# A helical minibinder against ribosomal protein uL29

The starting design is a 74-residue minibinder that lays its first and fourth helices against a helix and adjoining loop of its target, large ribosomal subunit protein uL29 from Acidobacteriota. All structures here are computed models, and the binding outcomes are predicted from them rather than measured.

Target sequence: MKKKERQVLAQQGEADLAEREKQLKESAWKLRLQKATGQLENPSRLKVVRRDLARVQTYRRALELARTEGK

Starting binder: MDKVLEVVDIFAEQMDPEKAKKIKKKAKKLLKKVKTLEEFVSKFMAFVYKVLGSEYEEEKAEAKKHLNKLIKQQ

The two are predicted to dock like this:
């Protein structure tokens, strides 16, 4: 059983961002289906999800570049 | 109908490129052959289940749900 002190904050941050990106992608494609079929009553929901996804992707990209430049 | 192909395209984006190509090609062929949206959905989903097997269960369920909603809107 793993203890709660097993983790470096930087790695936990990357795993959390990966999970958040996955969840946001799932939300976006479900909302896109709703929009295509006239089921999306609040278009702002899709806009918000897309903005959040872009922010997460930008931060993940920045972390990846920092790591490959030598940490 | 343009909404049908839009739903298919959104669904296919979740698949690997080879399966996405097969699914999109079948949808276009079915639209030329079938007379009703009900027939399209029945035959398209049967093809999808054949190609994907047990993969992409949530995606298949969402596609079926939204295609059925298009039937009820006509």
């Amino acid at each position: 059983m793993k203890k709660k002190e097993r983790q470096v904050l930087a790695q936990q941050g990357e795993a959390d961002l990966a999970e958040r990106e996955k969840q946001l992608k799932e939300s976006a494609w479900k909302l896109r289906l709703q929009k295509a079929t006239g089921q999306l009553e609040n278009p702002s929901r899709l806009k918000v999800v897309r903005r959040d996804l872009a922010r997460v992707q930008t931060y993940r990209r920045a972390l990846e570049l920092a790591r490959t430049e030598g940490k | 109908m343009d909404k049908v192909l839009e739903v298919v395209d959104i669904f296919a984006e979740q698949m690997d490129p080879e399966k996405a190509k097969k699914i999109k090609k079948k949808a276009k062929k079915l639209l030329k052959k079938v007379k009703t949206l009900e027939e399209f959905v029945s035959k398209f989903m049967a093809f999808v289940y054949k190609v994907l097997g047990s993969e992409y269960e949530e995606e298949k369920a969402e596609a079926k749900k939204h295609l059925n909603k298009l039937i009820k809107q006509q």

Binder helix 1 meets target W29, R32, L33 and A36, while helix 4 runs from target E26 to Q39. Every substitution is in the binder, and each mutant is built on and compared with the running best, initially this design.

## Helix 4 and the surroundings of target W29

What follows from Q14→F + E58→K + H66→N + Q73→E? Q14 touches target W29, E58 pairs with target K30, and H66 and Q73 hydrogen-bond to target T37. The calculation strongly disfavors this mutant and finds no reliable pose. K58 may repel target K30, though no substitution can be singled out.

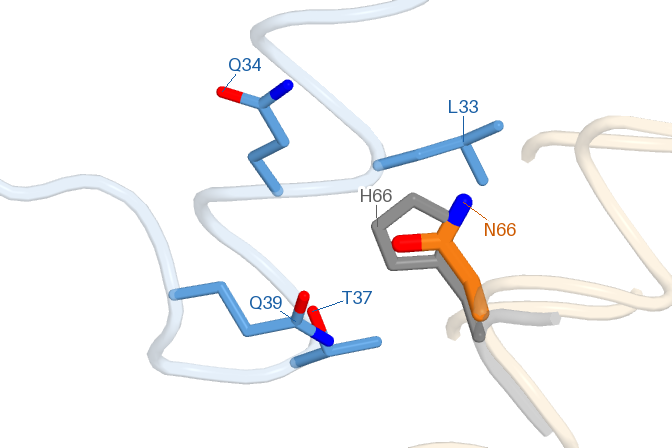
H66→N beside target L33, Q34, T37 and Q39, with the old side chain gray, the new one orange and target residues blue. Throughout, dashed lines are the polar contacts of just the one model drawn; only those that persist from model to model count as bonds in the text.

How does H66→D + K69→T fare? H66 lies against target L33, Q34 and T37, and K69 against target Q39. The pair is predicted to be strongly deleterious. Placement becomes uncertain, perhaps because the shorter side chains cannot cover this patch.

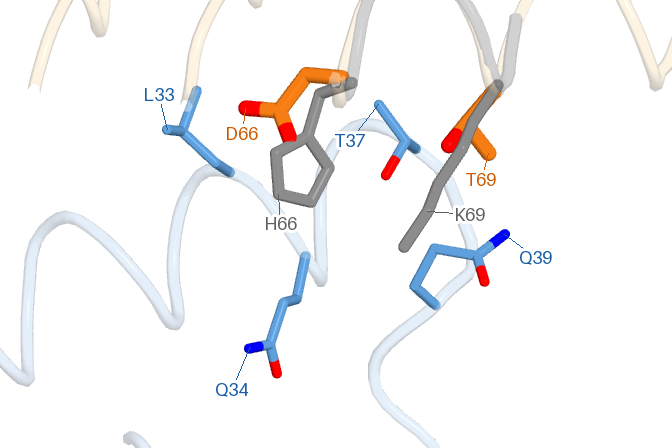
H66→D + K69→T laid onto the earlier pose, near target L33, Q34, T37 and Q39.

What about Q14→M + Q73→H, replacing the glutamines on target W29 and the backbone of target T37? It is heavily disfavored, with no dependable docking. Histidine may not reproduce glutamine's hydrogen bond, although methionine could also be responsible.

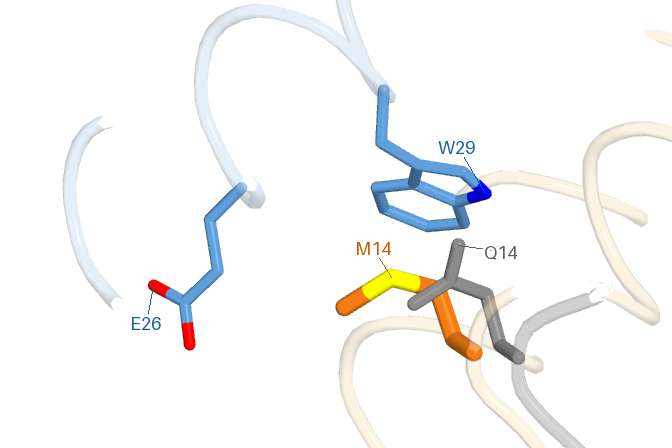
Q14→M near target E26 and W29.

And Q14→F + E58→S + E59→A + Q73→E? Q14 and E59 touch target W29, while E58 and Q73 engage target K30 and T37. The prediction is sharply deleterious, and the pose is unresolved. Shortening positions 58 and 59 plausibly sacrifices both charge pairing and packing.

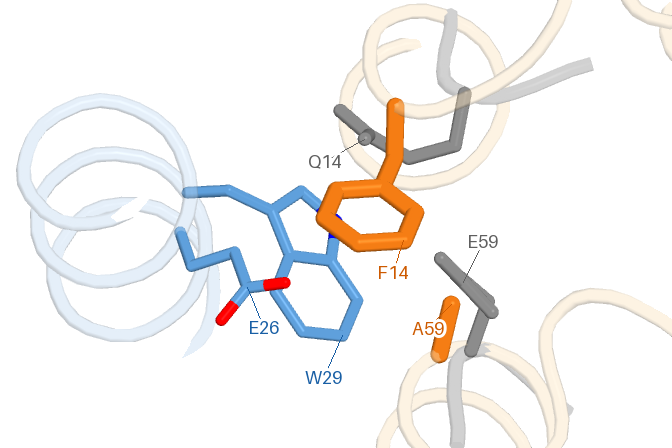
Q14→F + E59→A near target E26 and W29.

What does K69→R + Q73→M do where the binder meets target Q39 and the backbone of target T37? It is disfavored by the calculation. R69 still rests on Q39, but M73 only grazes T37. The likely cost is the hydrogen bond, which methionine's side chain cannot donate.

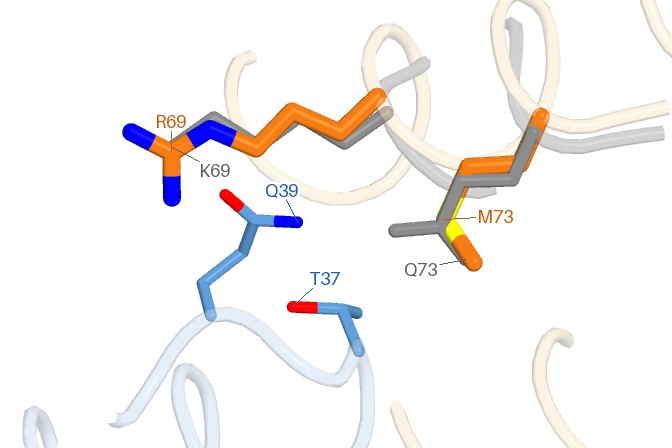
K69→R + Q73→M beside target T37 and Q39.

## Helix 1 and its neighbors

E13 forms a salt bridge with target R32, and Q14 and E59 contact target W29, so what comes of E13→Q + Q14→V + E59→D? The mutant is strongly disfavored and has no settled pose. Removing a charge while shortening the tryptophan's neighbors may loosen both patches.

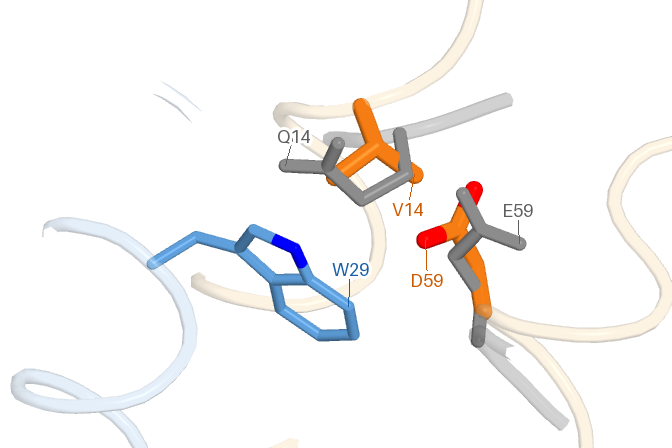
Q14→V + E59→D around target W29.

How about M1→P + K3→R + E6→A? M1 has no stable contact, K3 brushes target A36, and E6 rests against it. This is predicted to be beneficial and becomes the running best. R3 reaches target T37, A6 only skims A36, and binder I10 gains packing and a backbone hydrogen bond with target W29. Helix 1 may be seating better, though the credit belongs to the set.

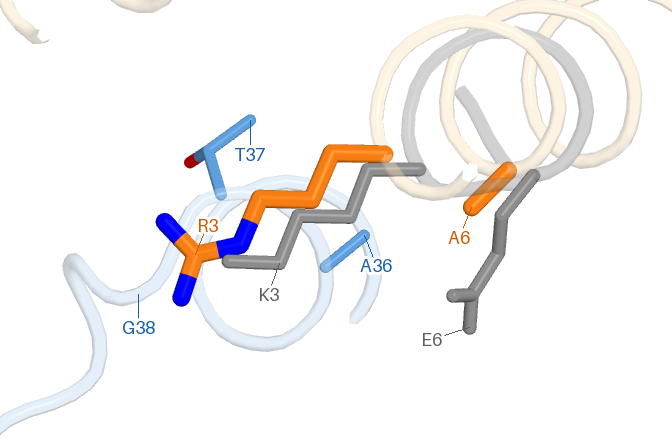
K3→R + E6→A near target A36, T37 and G38.

What happens with R3→E + E13→H + Q73→M, given that R3 and Q73 contact target T37 and E13 pairs with target R32? The calculation disfavors it heavily and cannot place the binder with confidence. Giving up both the salt bridge and the Q73 hydrogen bond is a plausible cause.

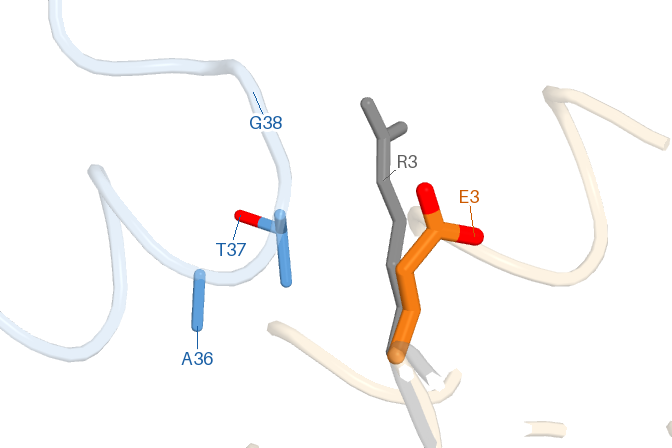
R3→E laid onto the earlier pose, near target A36, T37 and G38.

Where does V7→A + K69→R lead? V7 lightly touches target L33 and T37, and K69 meets target Q39. The predicted effect is severely deleterious, with no trustworthy pose. Since R69 kept its contact earlier, suspicion falls on the loss of valine's bulk, although the background differs.

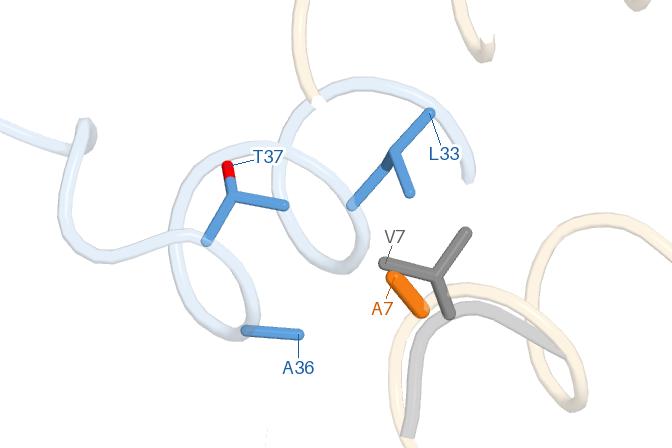
V7→A near target L33, A36 and T37.

## Along the target, from W29 to Q39

What of Q14→K + E62→L, where both original residues touch target W29 and E62 also touches target K30? The calculation favors it, and both substitutions carry forward. K14 keeps W29 and adds a salt bridge to target E26, although binder E59 now sits near that like charge. L62 retains glutamate's partners, and its nonpolar side chain may better suit the indole ring and the hydrocarbon stem of K30.

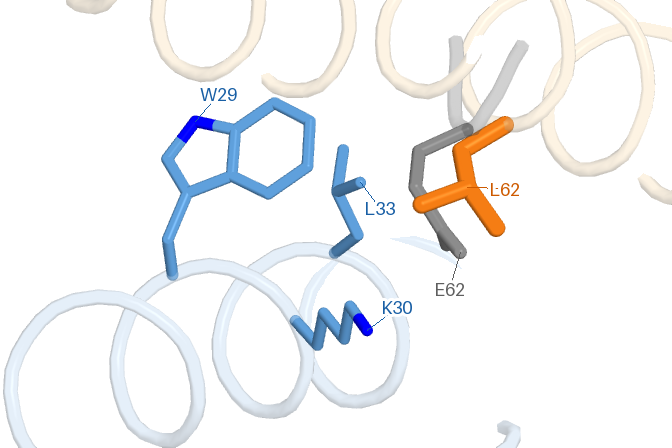
E62→L beside target W29, K30 and L33.

How does K25→R + E38→A + H66→N + K69→A compare? Binder K25 and E38 lack steady contacts, H66 covers target L33, Q34 and T37, and K69 meets target Q39. It is predicted to be strongly deleterious. N66 hydrogen-bonds to T37 and Q39 but loses Q34, while A69 scarcely reaches Q39. An added hydrogen bond apparently need not repay lost packing.

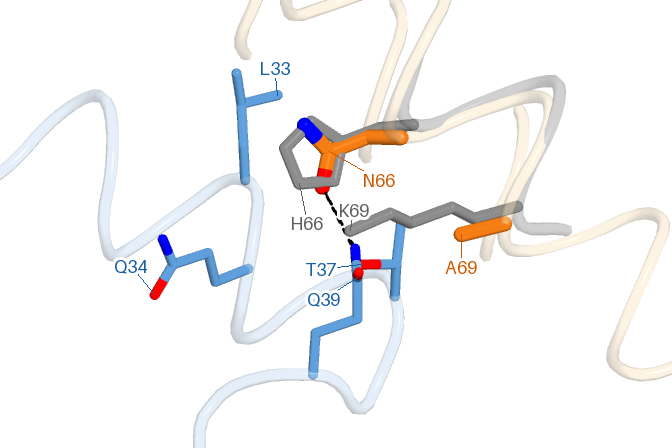
H66→N + K69→A beside target L33, Q34, T37 and Q39.

What would E13→H + K14→L + E58→D + L62→V do? The first three positions form salt bridges with target R32, E26 and K30 respectively, and K14 and L62 touch target W29. The mutant is greatly disfavored, its docking uncertain. Lost charges and shorter reach probably both contribute.

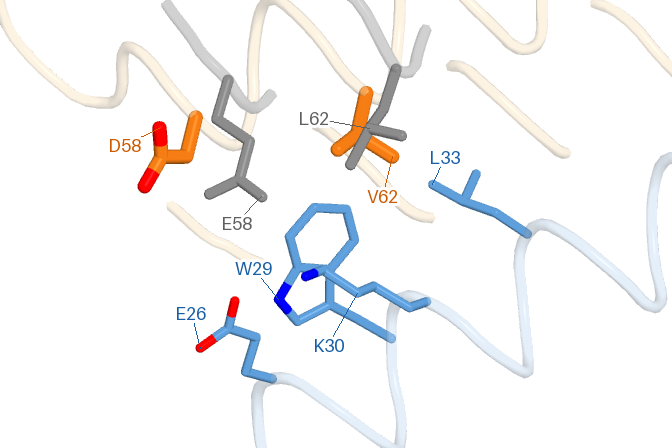
L62→V + E58→D near target E26, W29, K30 and L33.

And K14→N + E58→D + E59→S, at the residues facing target E26, W29 and K30? The calculation strongly disfavors it, and no clear pose emerges. Every replacement is shorter, suggesting that length matters around this tryptophan.

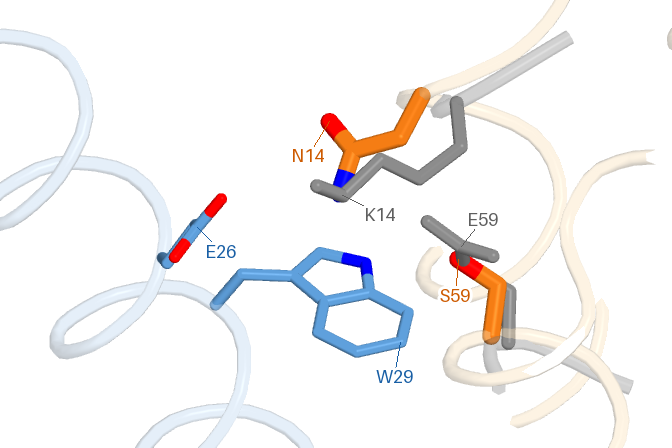
K14→N + E59→S near target E26 and W29.

What results from V7→I + F11→Y + K69→L? V7 skims target L33, A36 and T37, F11 grazes target W29, and K69 lies on target Q39. The prediction is highly deleterious, without a reliable placement. Larger residues at 7 and 11 may crowd the interface or the binder's own core.

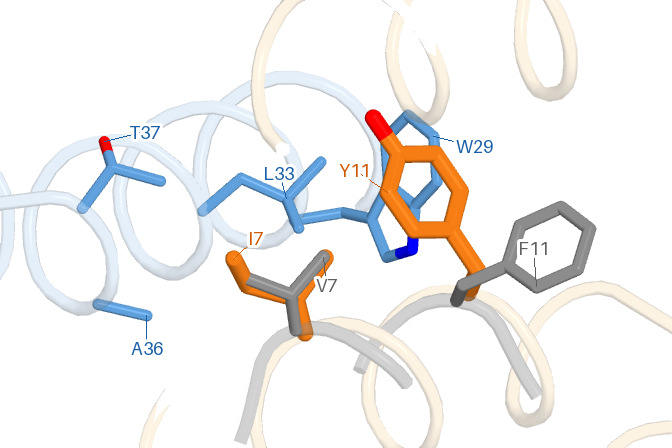
V7→I + F11→Y near target W29, L33, A36 and T37.

What about M15→P + K21→R + T36→S + K69→I? Of these binder residues, only K69 steadily contacts the target, at Q39. The set is favored by the calculation and becomes the running best. I69 keeps the Q39 contact. Target E26 loses its salt bridge with binder K14, but also its closeness to the like charges of binder E58 and E59. Reduced repulsion, isoleucine packing or a loop stiffened by proline could each contribute.

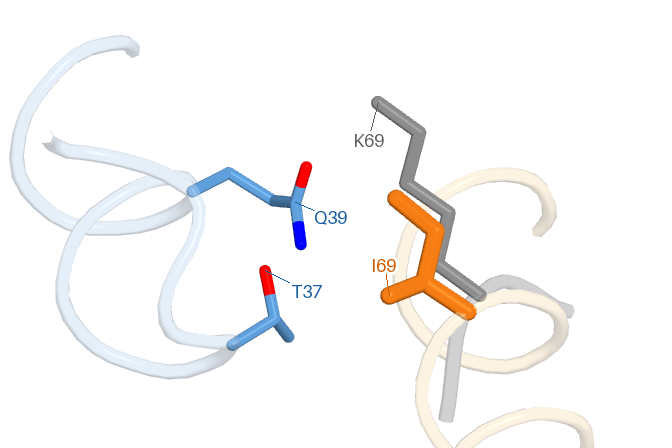
K69→I beside target T37 and Q39.

How does V7→E + E58→G + H66→W turn out? V7 and H66 face the patch around target L33 and T37, and E58 pairs with target K30. It is predicted to be severely deleterious, and the binder finds no definite seat. A partly buried charge, a helix loosened by glycine and an oversized ring are all possible causes.

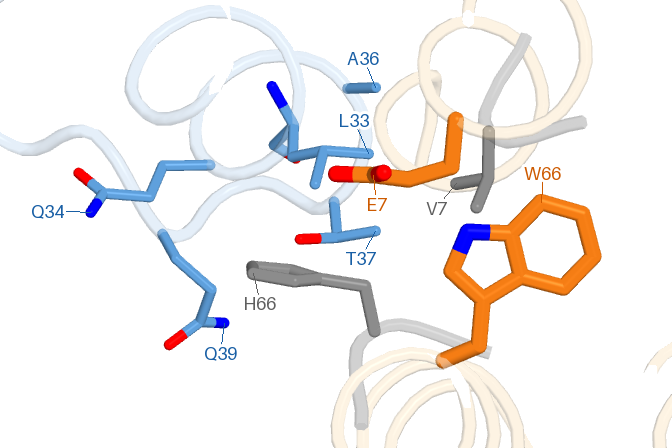
H66→W + V7→E laid onto the earlier pose, near target L33, Q34, A36, T37 and Q39.

## The periphery and helix 4

What is the effect of K28→R + I71→V, at binder positions without steady target contact? It is predicted to be neutral, so the running best stands. The new residues also stay clear of the target, which probably explains the result.

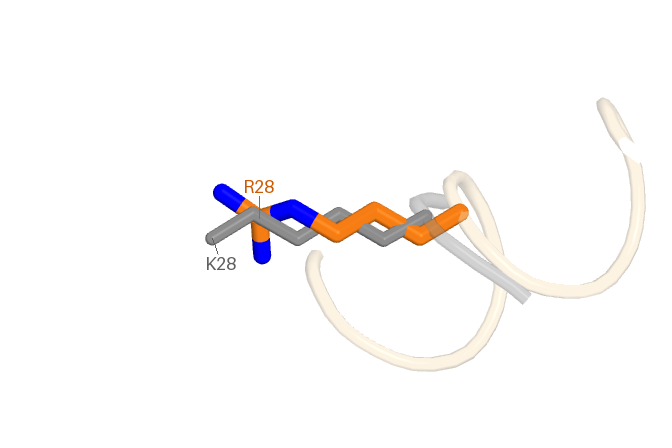
K28→R, with no target residue close enough to draw.

And D9→E + D16→P + K33→E, where the original binder residues likewise have no lasting contact? The calculation is essentially indifferent, and the mutant is not kept. The replacements gain no contacts, suggesting that even a charge reversal can be tolerated away from the interface.

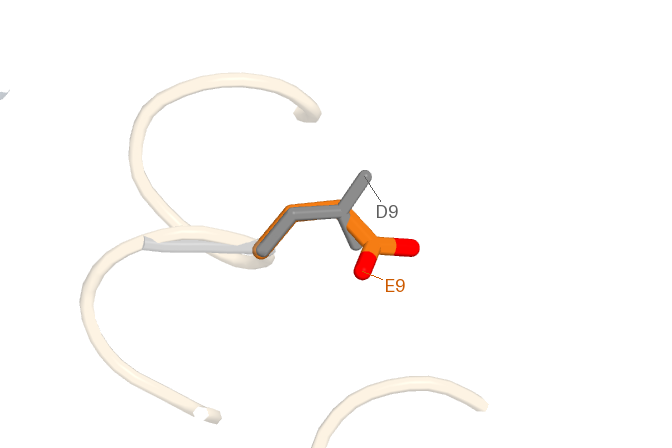
D9→E, with no target residue near enough to show.

What comes of E59→H + H66→F + I69→T? E59 touches target W29, H66 hydrogen-bonds to target T37, and I69 rests on target Q39. The mutant is strongly disfavored, with its pose in doubt. Phenylalanine keeps a ring but cannot supply histidine's hydrogen bond, which may be part of the cost.

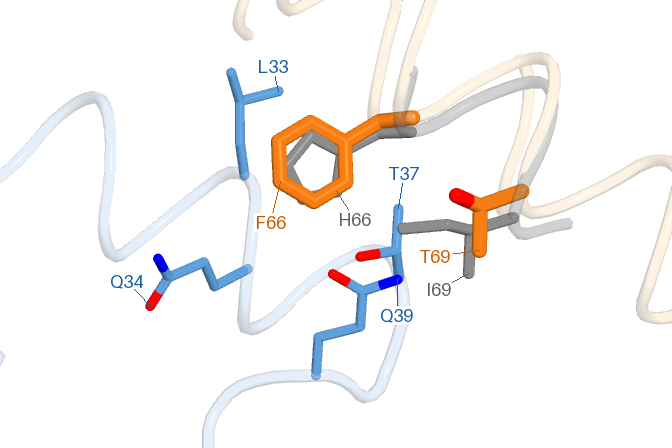
H66→F + I69→T near target L33, Q34, T37 and Q39.

## The whole interface

The overall best carries M1→P + K3→R + E6→A + Q14→K + M15→P + K21→R + T36→S + E62→L + K69→I. The calculation strongly favors it over the start and models its interface with confidence.

Final binder: PDRVLAVVDIFAEKPDPEKARKIKKKAKKLLKKVKSLEEFVSKFMAFVYKVLGSEYEEEKALAKKHLNILIKQQ

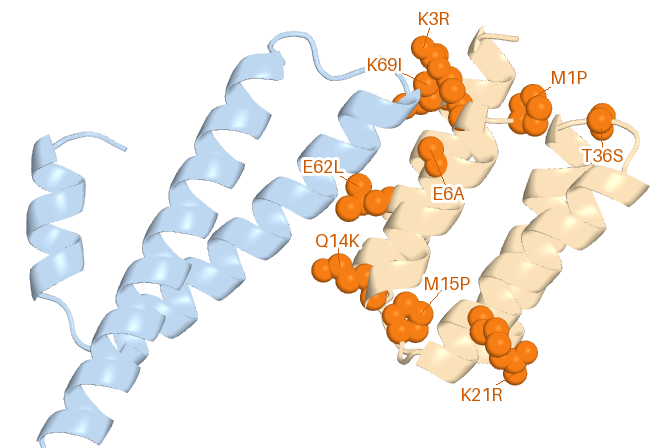
The final complex, with the target pale blue, the binder pale orange and side chains that differ from the start as orange spheres.

So what does this target want? The predictions favor nonpolar packing around target W29, supplied by binder I10 and L62 and flanked by the long side chains of K14 and E59. I10 also covers target R32 and L33. Glutamates at binder positions 13 and 58 complement target R32 and K30.

Toward the target loop, the predictions favor binder H66, which combines packing on target L33, Q34 and T37 with a hydrogen bond to T37. Nonpolar I69 and L70 cover target Q39 and T37, and binder Q73 hydrogen-bonds to the T37 backbone.

The predictions argue against replacing H66 or Q73, removing the charges at 13 and 58, shortening the side chains around target W29, or disturbing binder V7 despite its light contact. Each of these cautions is inferred from substitutions made in combination.